# Side-chain swaps in a minibinder against a Bacteroides NigD-like protein

The target was a NigD-like C-terminal beta sandwich domain-containing protein from Bacteroides, and the sequence used may represent one domain of it. The site took in a helical stretch near its N-terminus, the long loop that follows, and a nearby surface of strands and loops.

Target sequence: MKTMIKKIFLACLSVTMLVGFQSCNDDDGYSLGDFWISYATVVREGNTYSLKLDSGQKLWVGAGWINYNSVDGQRVVADYTILGDNYNGYDHIVKVNYLYEILTKNVEFVKSEEDDKKFGNDGIPSVNEMWVSNDYLNIKFTYRLPSEAKAHKVSLVENQLKESPDDSSIYLEFRYNTYNNNSSYVSNSMASFNLNTIDLSGKTGIKILWKNEKGEESTIDVPLKNIDNKKIDVESDKKANLE

The binder was a 94-residue minibinder that faced this site with four strands and a helix.

Starting design: MRRRRRRFTVTVEAVIEIINGRLTLLVVLIIRDDDGNRIRYVVIINIDDGDETVIELQDDPDDEDDLEEFEEVFKKFIKFLKEFIKFIKKFLKK

Predicted complex (target, then binder):
């Protein structure tokens, strides 16, 4: 009873209190009840972090989840509230409400048959979207849930055992390793691959190759231009399923 | 040094949340004068120990003399916030 009354009182105090003596137009229009959902990249700032949106806007984290155990370059879907604009060279100062981590990896290399085996080449149920933002190649795909406690591996690799078919595109392979540990259940996921580990000098585009579940090679052309308007679906999948 | 008295409008929005296991008061305060100047303050206070952070965000004005009057209004509001925190702490101890 007493604890419930305290909970009700605290909930009432979370209601926005507006005290104004004269009405004026407020161009910034920000409320503590508002929030935005955006793709972002974590940037380490000494003992804390900031967020760089795919639009290029920079967010200073002034409140909320300040002690998030941040890793530089981690891709996230950020849920945030804008507290104000133009803070110390940042476009906004924000309260971070939550961060949904995206599986974030470097583009890697196949340099040997041992590497080739490590990355695997299992069939991928579907590849739904691919795009570039902020030096990351982002992939939305479906995968088979592991039947055991071992996570499946997804990788984006440059295969140095093969000659490039041409000089104008970079060829990357989206690799899937199930470790022979599959179920009949399919789930959605997203991964982001840091393109800064490969040399894109003189290239006009990226060609991505992957194997489908019929064993056929699939390919798609991905432009190098930054895409900042991708629709965000908040994934509910457990990240323990993929590495 | 005598100034013409100005009218100030104060807009306040506040929430209390538990952030990282600590009860936190977050306040956005906008102080406006009748000349179109405004300063936005973000005030973050850990209710348990009173540790506070104040962030000042100024939109347009470059007039340094106006800042002194805004600071006086802000100081009055901070005094009010500190009394409000005492109330919150008393309520939670019951």
């Amino acid at each position: 009873m007493k604890t419930m009354i305290k909970k009700i009182f605290l909930a009432c105090l979370s209601v926005t209190m507006l005290v104004g003596f004269q009405s004026c137009n407020d161009d910034d229009g920000y409320s503590l009840g508002d929030f935005w959902i955006s793709y972002a990249t974590v940037v380490r700032e000494g003992n804390t972090y900031s967020l760089k949106l795919d639009s290029g806007q920079k967010l200073w984290v002034g409140a909320g989840w300040i002690n998030y155990n941040s890793v530089d370059g981690q891709r996230v879907v950020a849920d945030y509230t804008i507290l104000g604009d133009n803070y110390n060279g940042y476009d906004h100062i924000v309260k971070v409400n939550y961060l949904y981590e995206i599986l974030t990896k470097n583009v890697e290399f196949v340099k040997s048959e041992e590497d080739d085996k490590k990355f695997g080449n299992d069939g991928i149920p579907s590849v739904n979207e691919m795009w570039v933002s902020n030096d990351y190649l982002n992939i939305k795909f479906t995968y088979r849930l592991p039947s055991e406690a071992k996570a499946h591996k997804v990788s984006l690799v440059e295969n140095q055992l093969k000659e490039s078919p041409d000089d104008s595109s970079i060829y990357l392979e989206f690799r899937y390793n199930t470790y022979n540990n599959n179920s009949s259940y399919v789930s959605n996921s997203m991964a982001s691959f840091n393109l800064n580990t490969i040399d894109l000098s003189g290239k006009t585009g990226i060609k991505i190759l992957w194997k489908n579940e019929k064993g056929e090679e699939s390919t798609i052309d991905v432009p190098l231009k930054n895409i900042d308007n991708k629709k965000i679906d908040v994934e509910s999948d457990k990240k323990a399923n993929l590495e | 040094m005598r100034r013409r008295r100005r009218r100030f409008t104060v807009t306040v929005e506040a929430v209390i949340e538990i952030i990282n296991g600590r009860l936190t008061l977050l306040v956005v305060l906008i102080i406006r004068d009748d000349d179109g100047n405004r300063i936005r303050y973000v005030v973050i206070i850990n209710i348990d120990d009173g540790d506070e952070t104040v962030i000042e965000l100024q939109d347009d004005p470059d007039d340094e003399d106006d800042l002194e009057e805004f600071e006086e209004v802000f100081k009055k509001f901070i005094k009010f916030l500190k009394e409000f925190i005492k109330f919150i702490k008393k309520f939670l101890k019951k």

All structures here were predictions, and each verdict on binding was computed from them rather than measured. Every mutant was made from the running best and compared with it.

## The first strand and the target's long loop

The first mutant combined Val10Ile and Glu13Phe in the binder's first strand, and the modelled interface deteriorated sharply. The mutant could not be placed reliably on the target, so its contacts were unknown. Binder Val10 had only grazed target Val19, Gly20 and Phe21, whereas Glu13 had hydrogen-bonded to Thr16, Ser31 and the backbone of Leu32. A phenyl ring cannot make those side-chain bonds, which may explain the loss, although the two swaps were not separated. The starting design remained the running best.

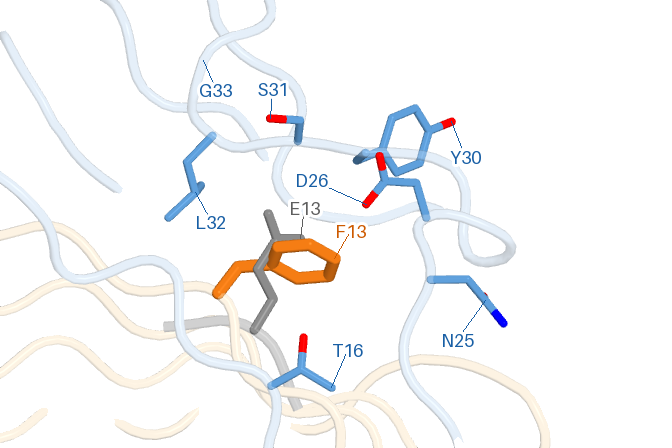
The Glu13Phe swap near target Thr16, Ser31 and Leu32, with the old side chain in gray, the new one in orange and the target's residues in blue. The close-ups each come from a single predicted structure, whose polar contacts are dashed; the text follows the consensus of the predictions, so the two can differ.

Thr11Tyr in the first strand, together with Phe91Leu in the helix, left the modelled interaction about as strong as before. Binder Thr11 had rested against target Leu18, while the longer tyrosine reached Asp27, packing against it and forming a hydrogen bond. Leu91 did not keep the phenylalanine's contacts with target Lys6 and Phe9, and binder Glu13 let go of Thr16. Gains and losses may have cancelled, or none may have mattered much. Neither swap was kept.

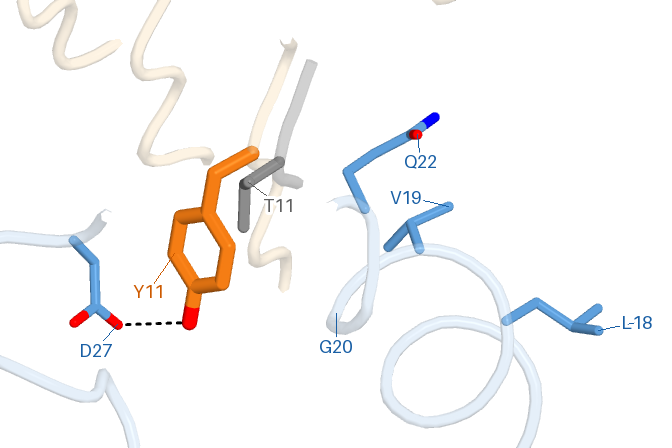
The Thr11Tyr swap with target Leu18, Gln22 and Asp27.

Val10Asn, again in the first strand, was computed to be neutral and was not adopted. Where valine had only brushed the target's loop, asparagine packed against Phe21, as did binder Phe77. Binder Glu13 again lost Thr16. Position 10 apparently did not need a hydrophobic side chain.

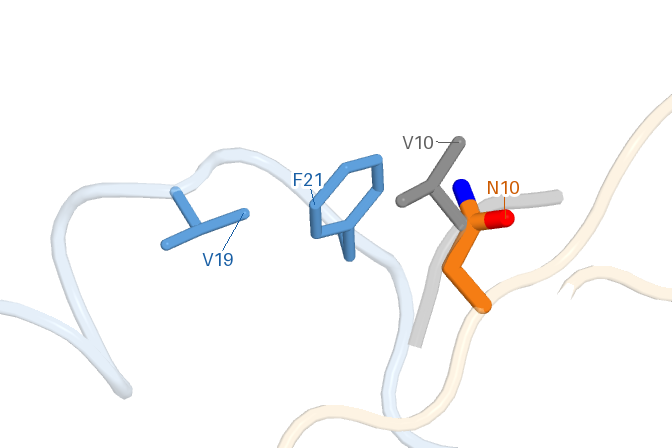
The Val10Asn swap beside target Val19 and Phe21.

## The polar contacts of the sheet

In the second strand, Arg32Gly made no appreciable difference to the modelled interface. The binder's arginine had lain against target Asp26 and formed a salt bridge with it, while glycine made no lasting contact. The link from binder Glu13 to Thr16 also disappeared. Charge pairs at an exposed edge compete with water and often contribute little, which may have been the case here. The running best kept its arginine.

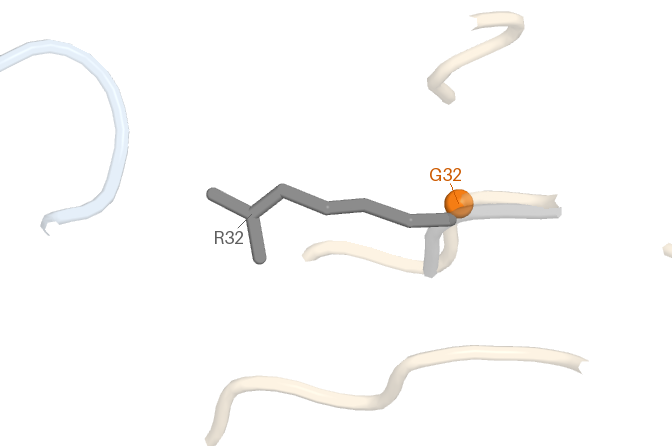
The Arg32Gly swap, with the old binder laid onto the new pose and no target residue near enough to draw.

The next mutant carried Asn20Gln in a loop, Ile30Val and Arg32Glu in the second strand, and Arg40Phe in the third. The set was predicted to destabilize the complex severely and was discarded. No dependable binding pose emerged. In the running best, binder Asn20 had hydrogen-bonded to target Asn67, Ile30 had skimmed Asp28, Arg32 had paired with Asp26, and Arg40 had engaged both Asp28 and the backbone of Leu83. Removing two positive charges and adding a negative one beside an acidic loop was a plausible cause, but no single swap could be blamed.

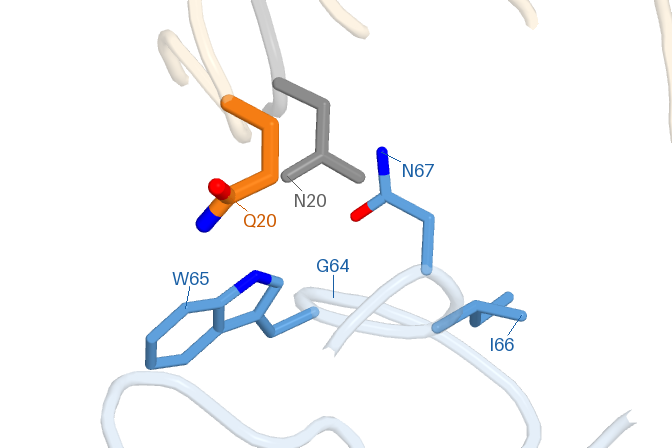
The Asn20Gln swap near target Gly64, Trp65, Ile66 and Asn67.

With Glu13Gln alone, the predicted strength of the interaction held steady. The pose shifted, and the glutamine hydrogen-bonded to the backbone of target Tyr30 and Leu32, still packing on Leu32 but giving up the glutamate's bonds to Thr16 and Ser31. Binder Arg32 gained a salt bridge to Asp27, and binder Leu26 came away from Leu32. The negative charge at position 13 therefore seemed dispensable when a similarly sized polar group replaced it. Glu13 stayed in the running best.

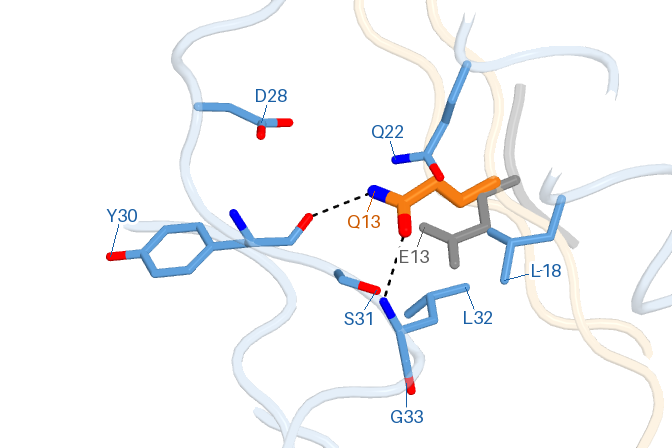
The Glu13Gln swap among target Tyr30, Ser31 and Leu32.

## The hydrophobic contacts of the strands and helix

Ile55Ser, in the fourth strand, made the modelled interaction much weaker and was dropped. Binder Ile55 had packed against target Tyr87 and Ile93, and with serine there the prediction settled on no credible pose. Serine is too short to cover those side chains and offers a hydroxyl to a largely nonpolar surface. Since this was the only swap, the result suggested that hydrophobic bulk at position 55 was a major support of the complex.

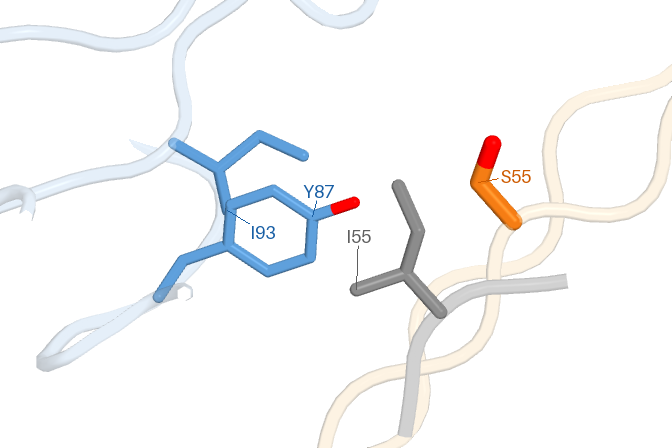
The Ile55Ser swap opposite target Tyr87 and Ile93.

Phe91Leu, this time by itself, had essentially no computed effect and was not retained. Once more the leucine made no persistent contact, where the binder's ring had lain on target Lys6 and Phe9. This aromatic contact on the helix appeared to be optional, and its loss probably had not masked much of a gain from Thr11Tyr in the earlier pair.

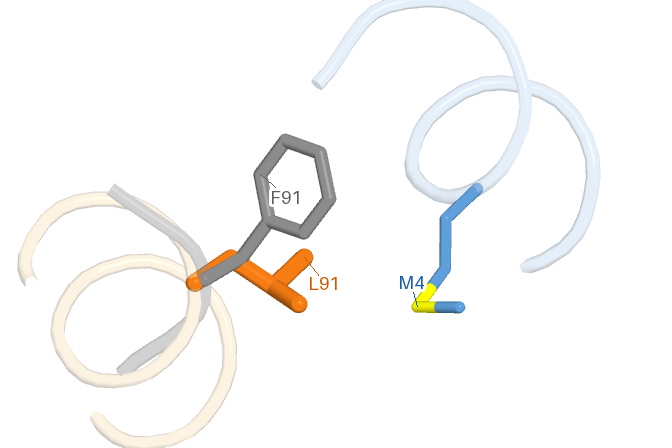
The Phe91Leu swap and target Met4, with the old binder laid onto the new pose.

Glu13Ala, Val15Thr and Glu17Asp in the first strand, joined by Ile44Ala in the third, were computed to be highly unfavorable. The mutant had no trustworthy placement and was set aside. Its swaps cut back Glu13's hydrogen-bonding side chain, put a hydroxyl where Val15 had met target Ser14 and Leu32, shortened the acid that had reached Lys95, and trimmed the contact of Ile44 with Ala63. Any of these could have contributed.

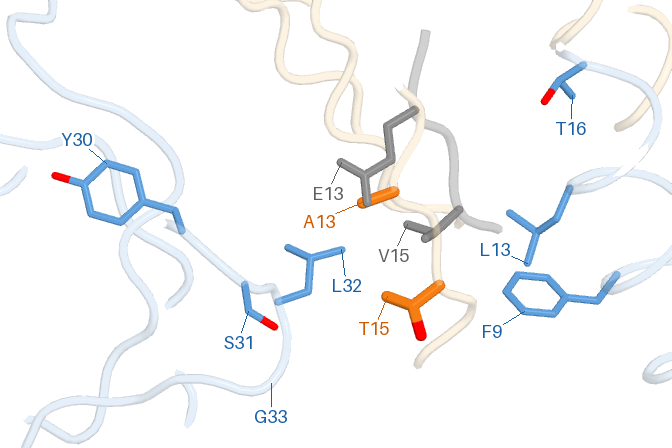
The Glu13Ala and Val15Thr swaps with target Leu13, Thr16, Ser31 and Leu32.

## The third strand and the binder's periphery

Val42Ile, in the third strand, was predicted to stabilize the complex. Valine had packed on target Leu83, and isoleucine kept that contact while also reaching Ile93. Elsewhere, binder Asn20 came against Trp65 and Glu13 lost Thr16. Isoleucine retains the beta branching that suits a strand and adds one carbon, which probably filled out the nonpolar patch shared with binder Ile55. This mutant became the running best.

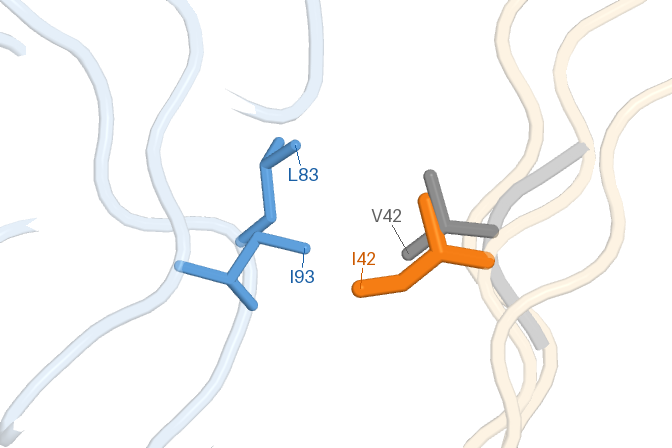
The Val42Ile swap facing target Leu83 and Ile93.

Two positions away on the same strand, Arg40Tyr was expected to hurt binding badly. Binder Arg40 had formed a salt bridge with target Asp28 and a hydrogen bond to the backbone of Leu83, tying the long loop to the strand surface. With tyrosine, no convincing complex was found. A neutral, rigid ring cannot reproduce the charge and flexible reach of arginine, and the same shortcoming may have affected the earlier mutant containing Arg40Phe. Arginine was retained.

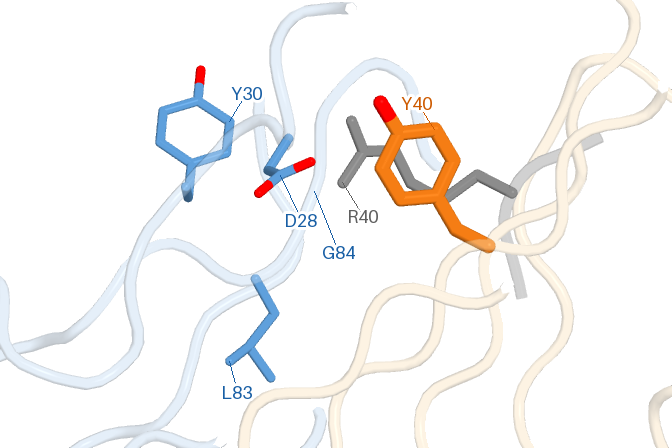
The Arg40Tyr swap near target Asp28, Tyr30, Leu83 and Gly84.

At the binder's N-terminus, Met1Gly left the modelled interface neither better nor worse. Neither residue held any regular contact with the target. Binder Asn20 lost its packing on Trp65, with no evident link to the swap, and Met1 stayed.

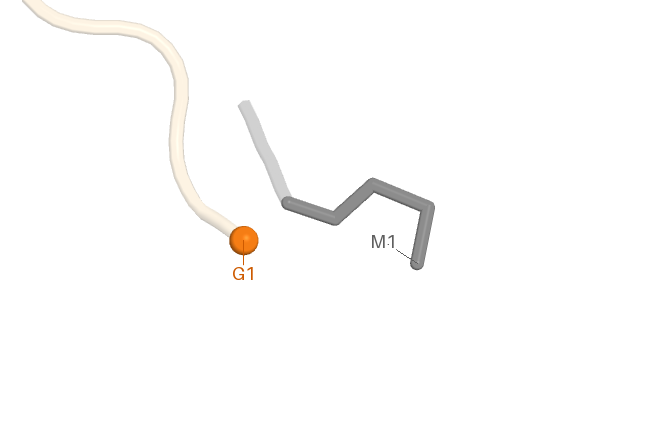
The Met1Gly swap, with the old binder laid onto the new pose and no target residue within drawing range.

## The first strand and its adjoining loop

Thr11Asn and Ile19Leu in the first strand were combined with Ile85Ala in the helix and Lys94Gln at the C-terminus, and the modelled interface improved. Binder position 19 moved its packing from target Gly64 to Lys95, whose long aliphatic stem can support a leucine. Asn11 lightly touched Met17 and Asn25, where Thr11 by then had no stable contact. Position 85 stayed clear of the target, and Gln94 merely grazed Lys6, to which Lys94 had made a backbone hydrogen bond. Binder Asn20 and Leu26 lost their packing on Trp65 and Leu32, respectively. The contacts did not clearly explain the gain, and all four swaps passed into the running best together.

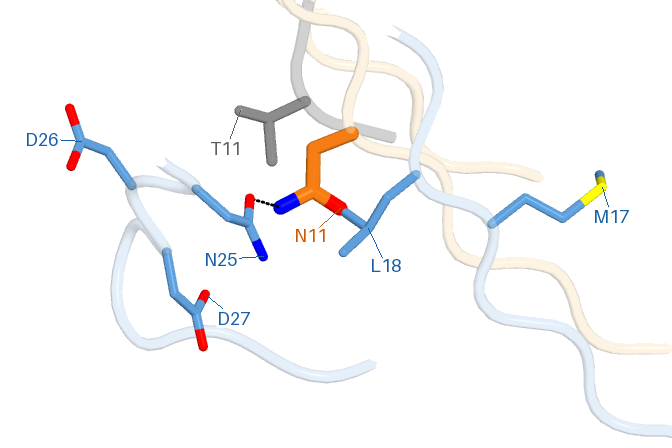
The Thr11Asn swap with target Met17, Leu18 and Asn25.

Ala14Ser in the first strand and Asn20Asp in the following loop made the modelled interaction stronger. Binder Asn20 had been hydrogen-bonding to the backbone of target Gly64. Asp20 instead packed against Gly64 and Trp65 and bonded to the backbone of Trp65 and Ile66. Ser14 only brushed Met17 and Leu32, whereas Ala14 had shared a backbone hydrogen bond with target Val15. A carboxylate is well suited to accepting bonds from consecutive backbone NH groups, so Asp20 offered a likely explanation, though it was never tested alone. Both swaps were carried forward.

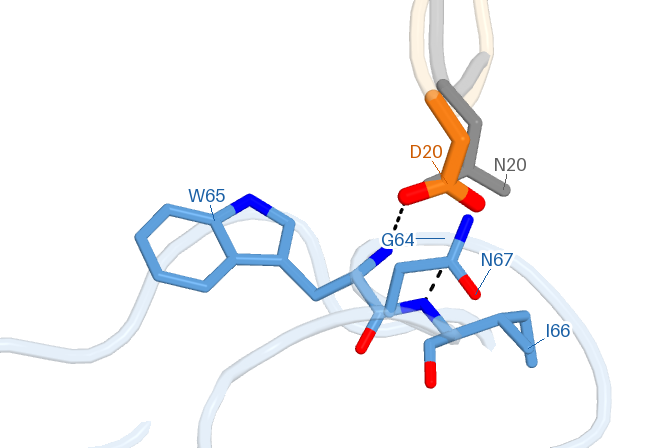
The Asn20Asp swap beside target Gly64, Trp65, Ile66 and Asn67.

## The contacts around the target's strands

The pair Leu19Ser and Arg40His was computed to be unfavorable, and the running best stood. Binder Ser19 traded the leucine's packing on target Lys95 for a hydrogen bond to the backbone of Gly64. His40 kept the bond to the Leu83 backbone and packed on Tyr30, as did binder Ile30, but it lost the Asp28 salt bridge and the contact with Gly84. Binder Glu13 also lost its bonds to Ser31 and Leu32. A shorter, mostly neutral residue failing to replace Arg40 would fit the tyrosine result, although Ser19 may have shared the cost.

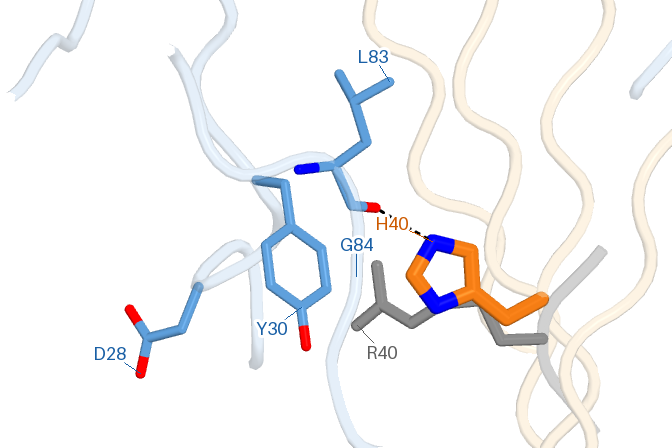
The Arg40His swap with target Asp28, Tyr30, Leu83 and Gly84.

Ile42Asp in the third strand and Lys93Glu in the helix were predicted to destabilize the complex greatly, and neither was kept. Binder Asp42 still touched target Leu83 but no longer reached Ile93, while binder position 93 only skimmed Lys6 before and after. The pose moved, costing Glu17 its packing on Lys95 and Asp20 part of its hold on Gly64 and Trp65. New contacts from binder Leu19, Arg40 and Ile44 to Gly64, Tyr30 and Ala63, respectively, did not compensate. A charge pressed against a nonpolar patch was the likelier cause, consistent with the predicted preference for isoleucine over valine there.

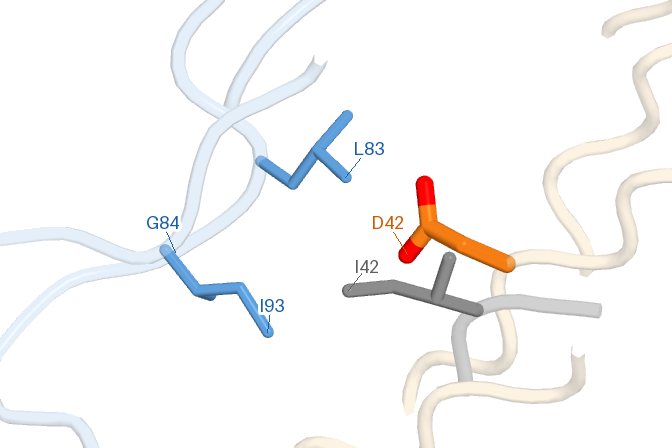
The Ile42Asp swap against target Leu83, Gly84 and Ile93.

## The first strand and the helix

A mutant with Glu17Lys in the first strand and Phe87Leu, Leu92Trp and Lys93Ile in the helix was expected to hurt binding and was not taken forward. Binder Glu17 had packed on target Lys95 and formed a salt bridge with it, and the like-charged Lys17 made no sustained contact. Leu87 met target Ile8, where Phe87 had met Phe9. Positions 92 and 93 lost their faint contacts with Lys6, and binder Leu19 gained one with Gly64. The charge reversal was a reasonable suspect, but the helix swaps could not be excluded.

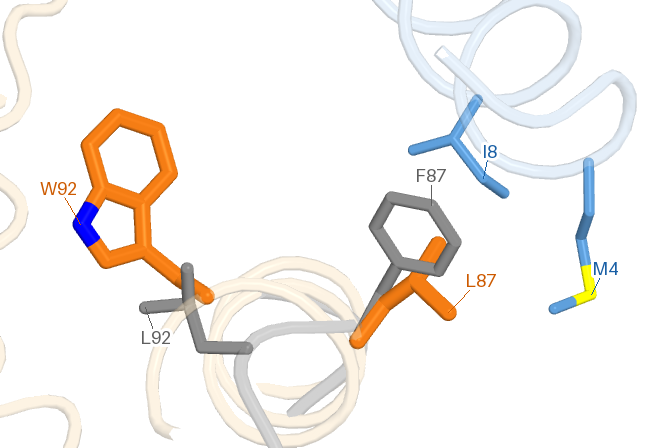
The Phe87Leu and Leu92Trp swaps with target Met4 and Ile8, the old binder laid onto the new pose.

Ile16Ala in the first strand and Glu56Ile in the fourth produced no real change in the modelled interaction, so neither was adopted. Binder Ile16 had lightly touched target Leu10 and Ser14, and alanine was just as marginal against Leu10, Ala11 and Leu13. Position 56 did not engage the target with either side chain. Both positions seemed to contribute little in this pose.

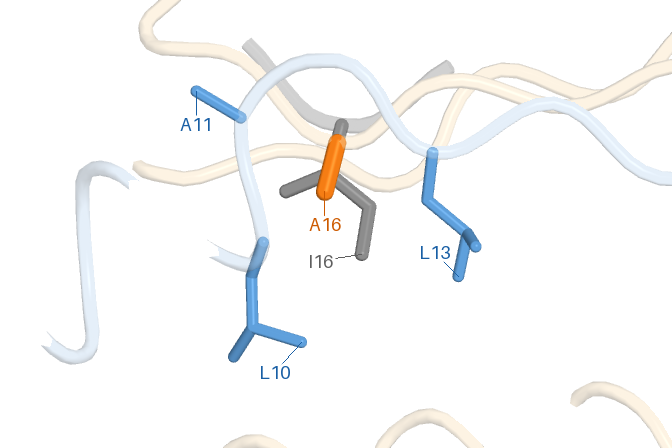
The Ile16Ala swap near target Leu10, Ala11 and Leu13.

## The whole interface

The overall best was the mutant that introduced Ala14Ser and Asn20Asp, which also carried Val42Ile, Thr11Asn, Ile19Leu, Ile85Ala and Lys94Gln. Its modelled interaction was far stronger than that of the starting design, and its interface was predicted with confidence.

Final design: MRRRRRRFTVNVESVIEILDGRLTLLVVLIIRDDDGNRIRYIVIINIDDGDETVIELQDDPDDEDDLEEFEEVFKKFIKFLKEFAKFIKKFLKQ

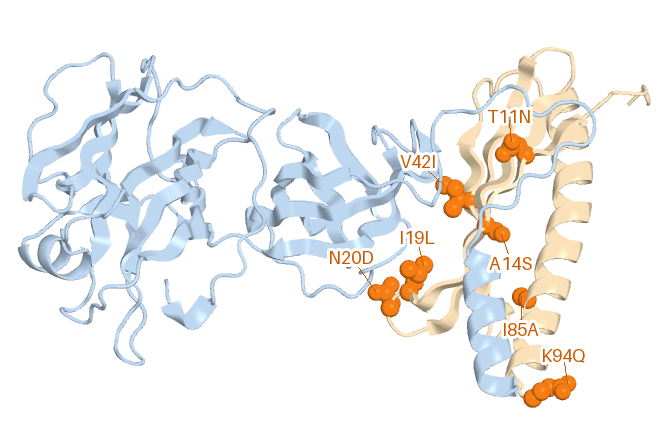
The final complex, with the target in pale blue, the binder in pale orange and the side chains that differ from the start as orange spheres.

The predictions most clearly favored branched hydrophobic side chains at binder positions 42 and 55, covering target Leu83, Tyr87 and Ile93, and an arginine at 40 linking Asp28 to the Leu83 backbone. Binder Leu57 extended that patch to Gly84, and Val15 and Val28 covered Leu32, though none of the three was tested alone.

With less certainty, the predictions favored a long hydrogen-bonding side chain at 13, either glutamate or glutamine, near target Leu32. They also pointed to glutamate at 17 and leucine at 19 against Lys95, and aspartate at 20 against the backbone of Trp65 and Ile66. The binder's helix lay along target Lys6, Phe9 and Leu13, but its Phe91 could be replaced without predicted cost, as could binder Met1, Val10 and Arg32. The changes to avoid, as far as these predictions went, were small polar or charged residues on the hydrophobic patch, a ring in place of Arg40, and probably the loss of hydrogen bonding at 13 or a positive charge facing target Lys95.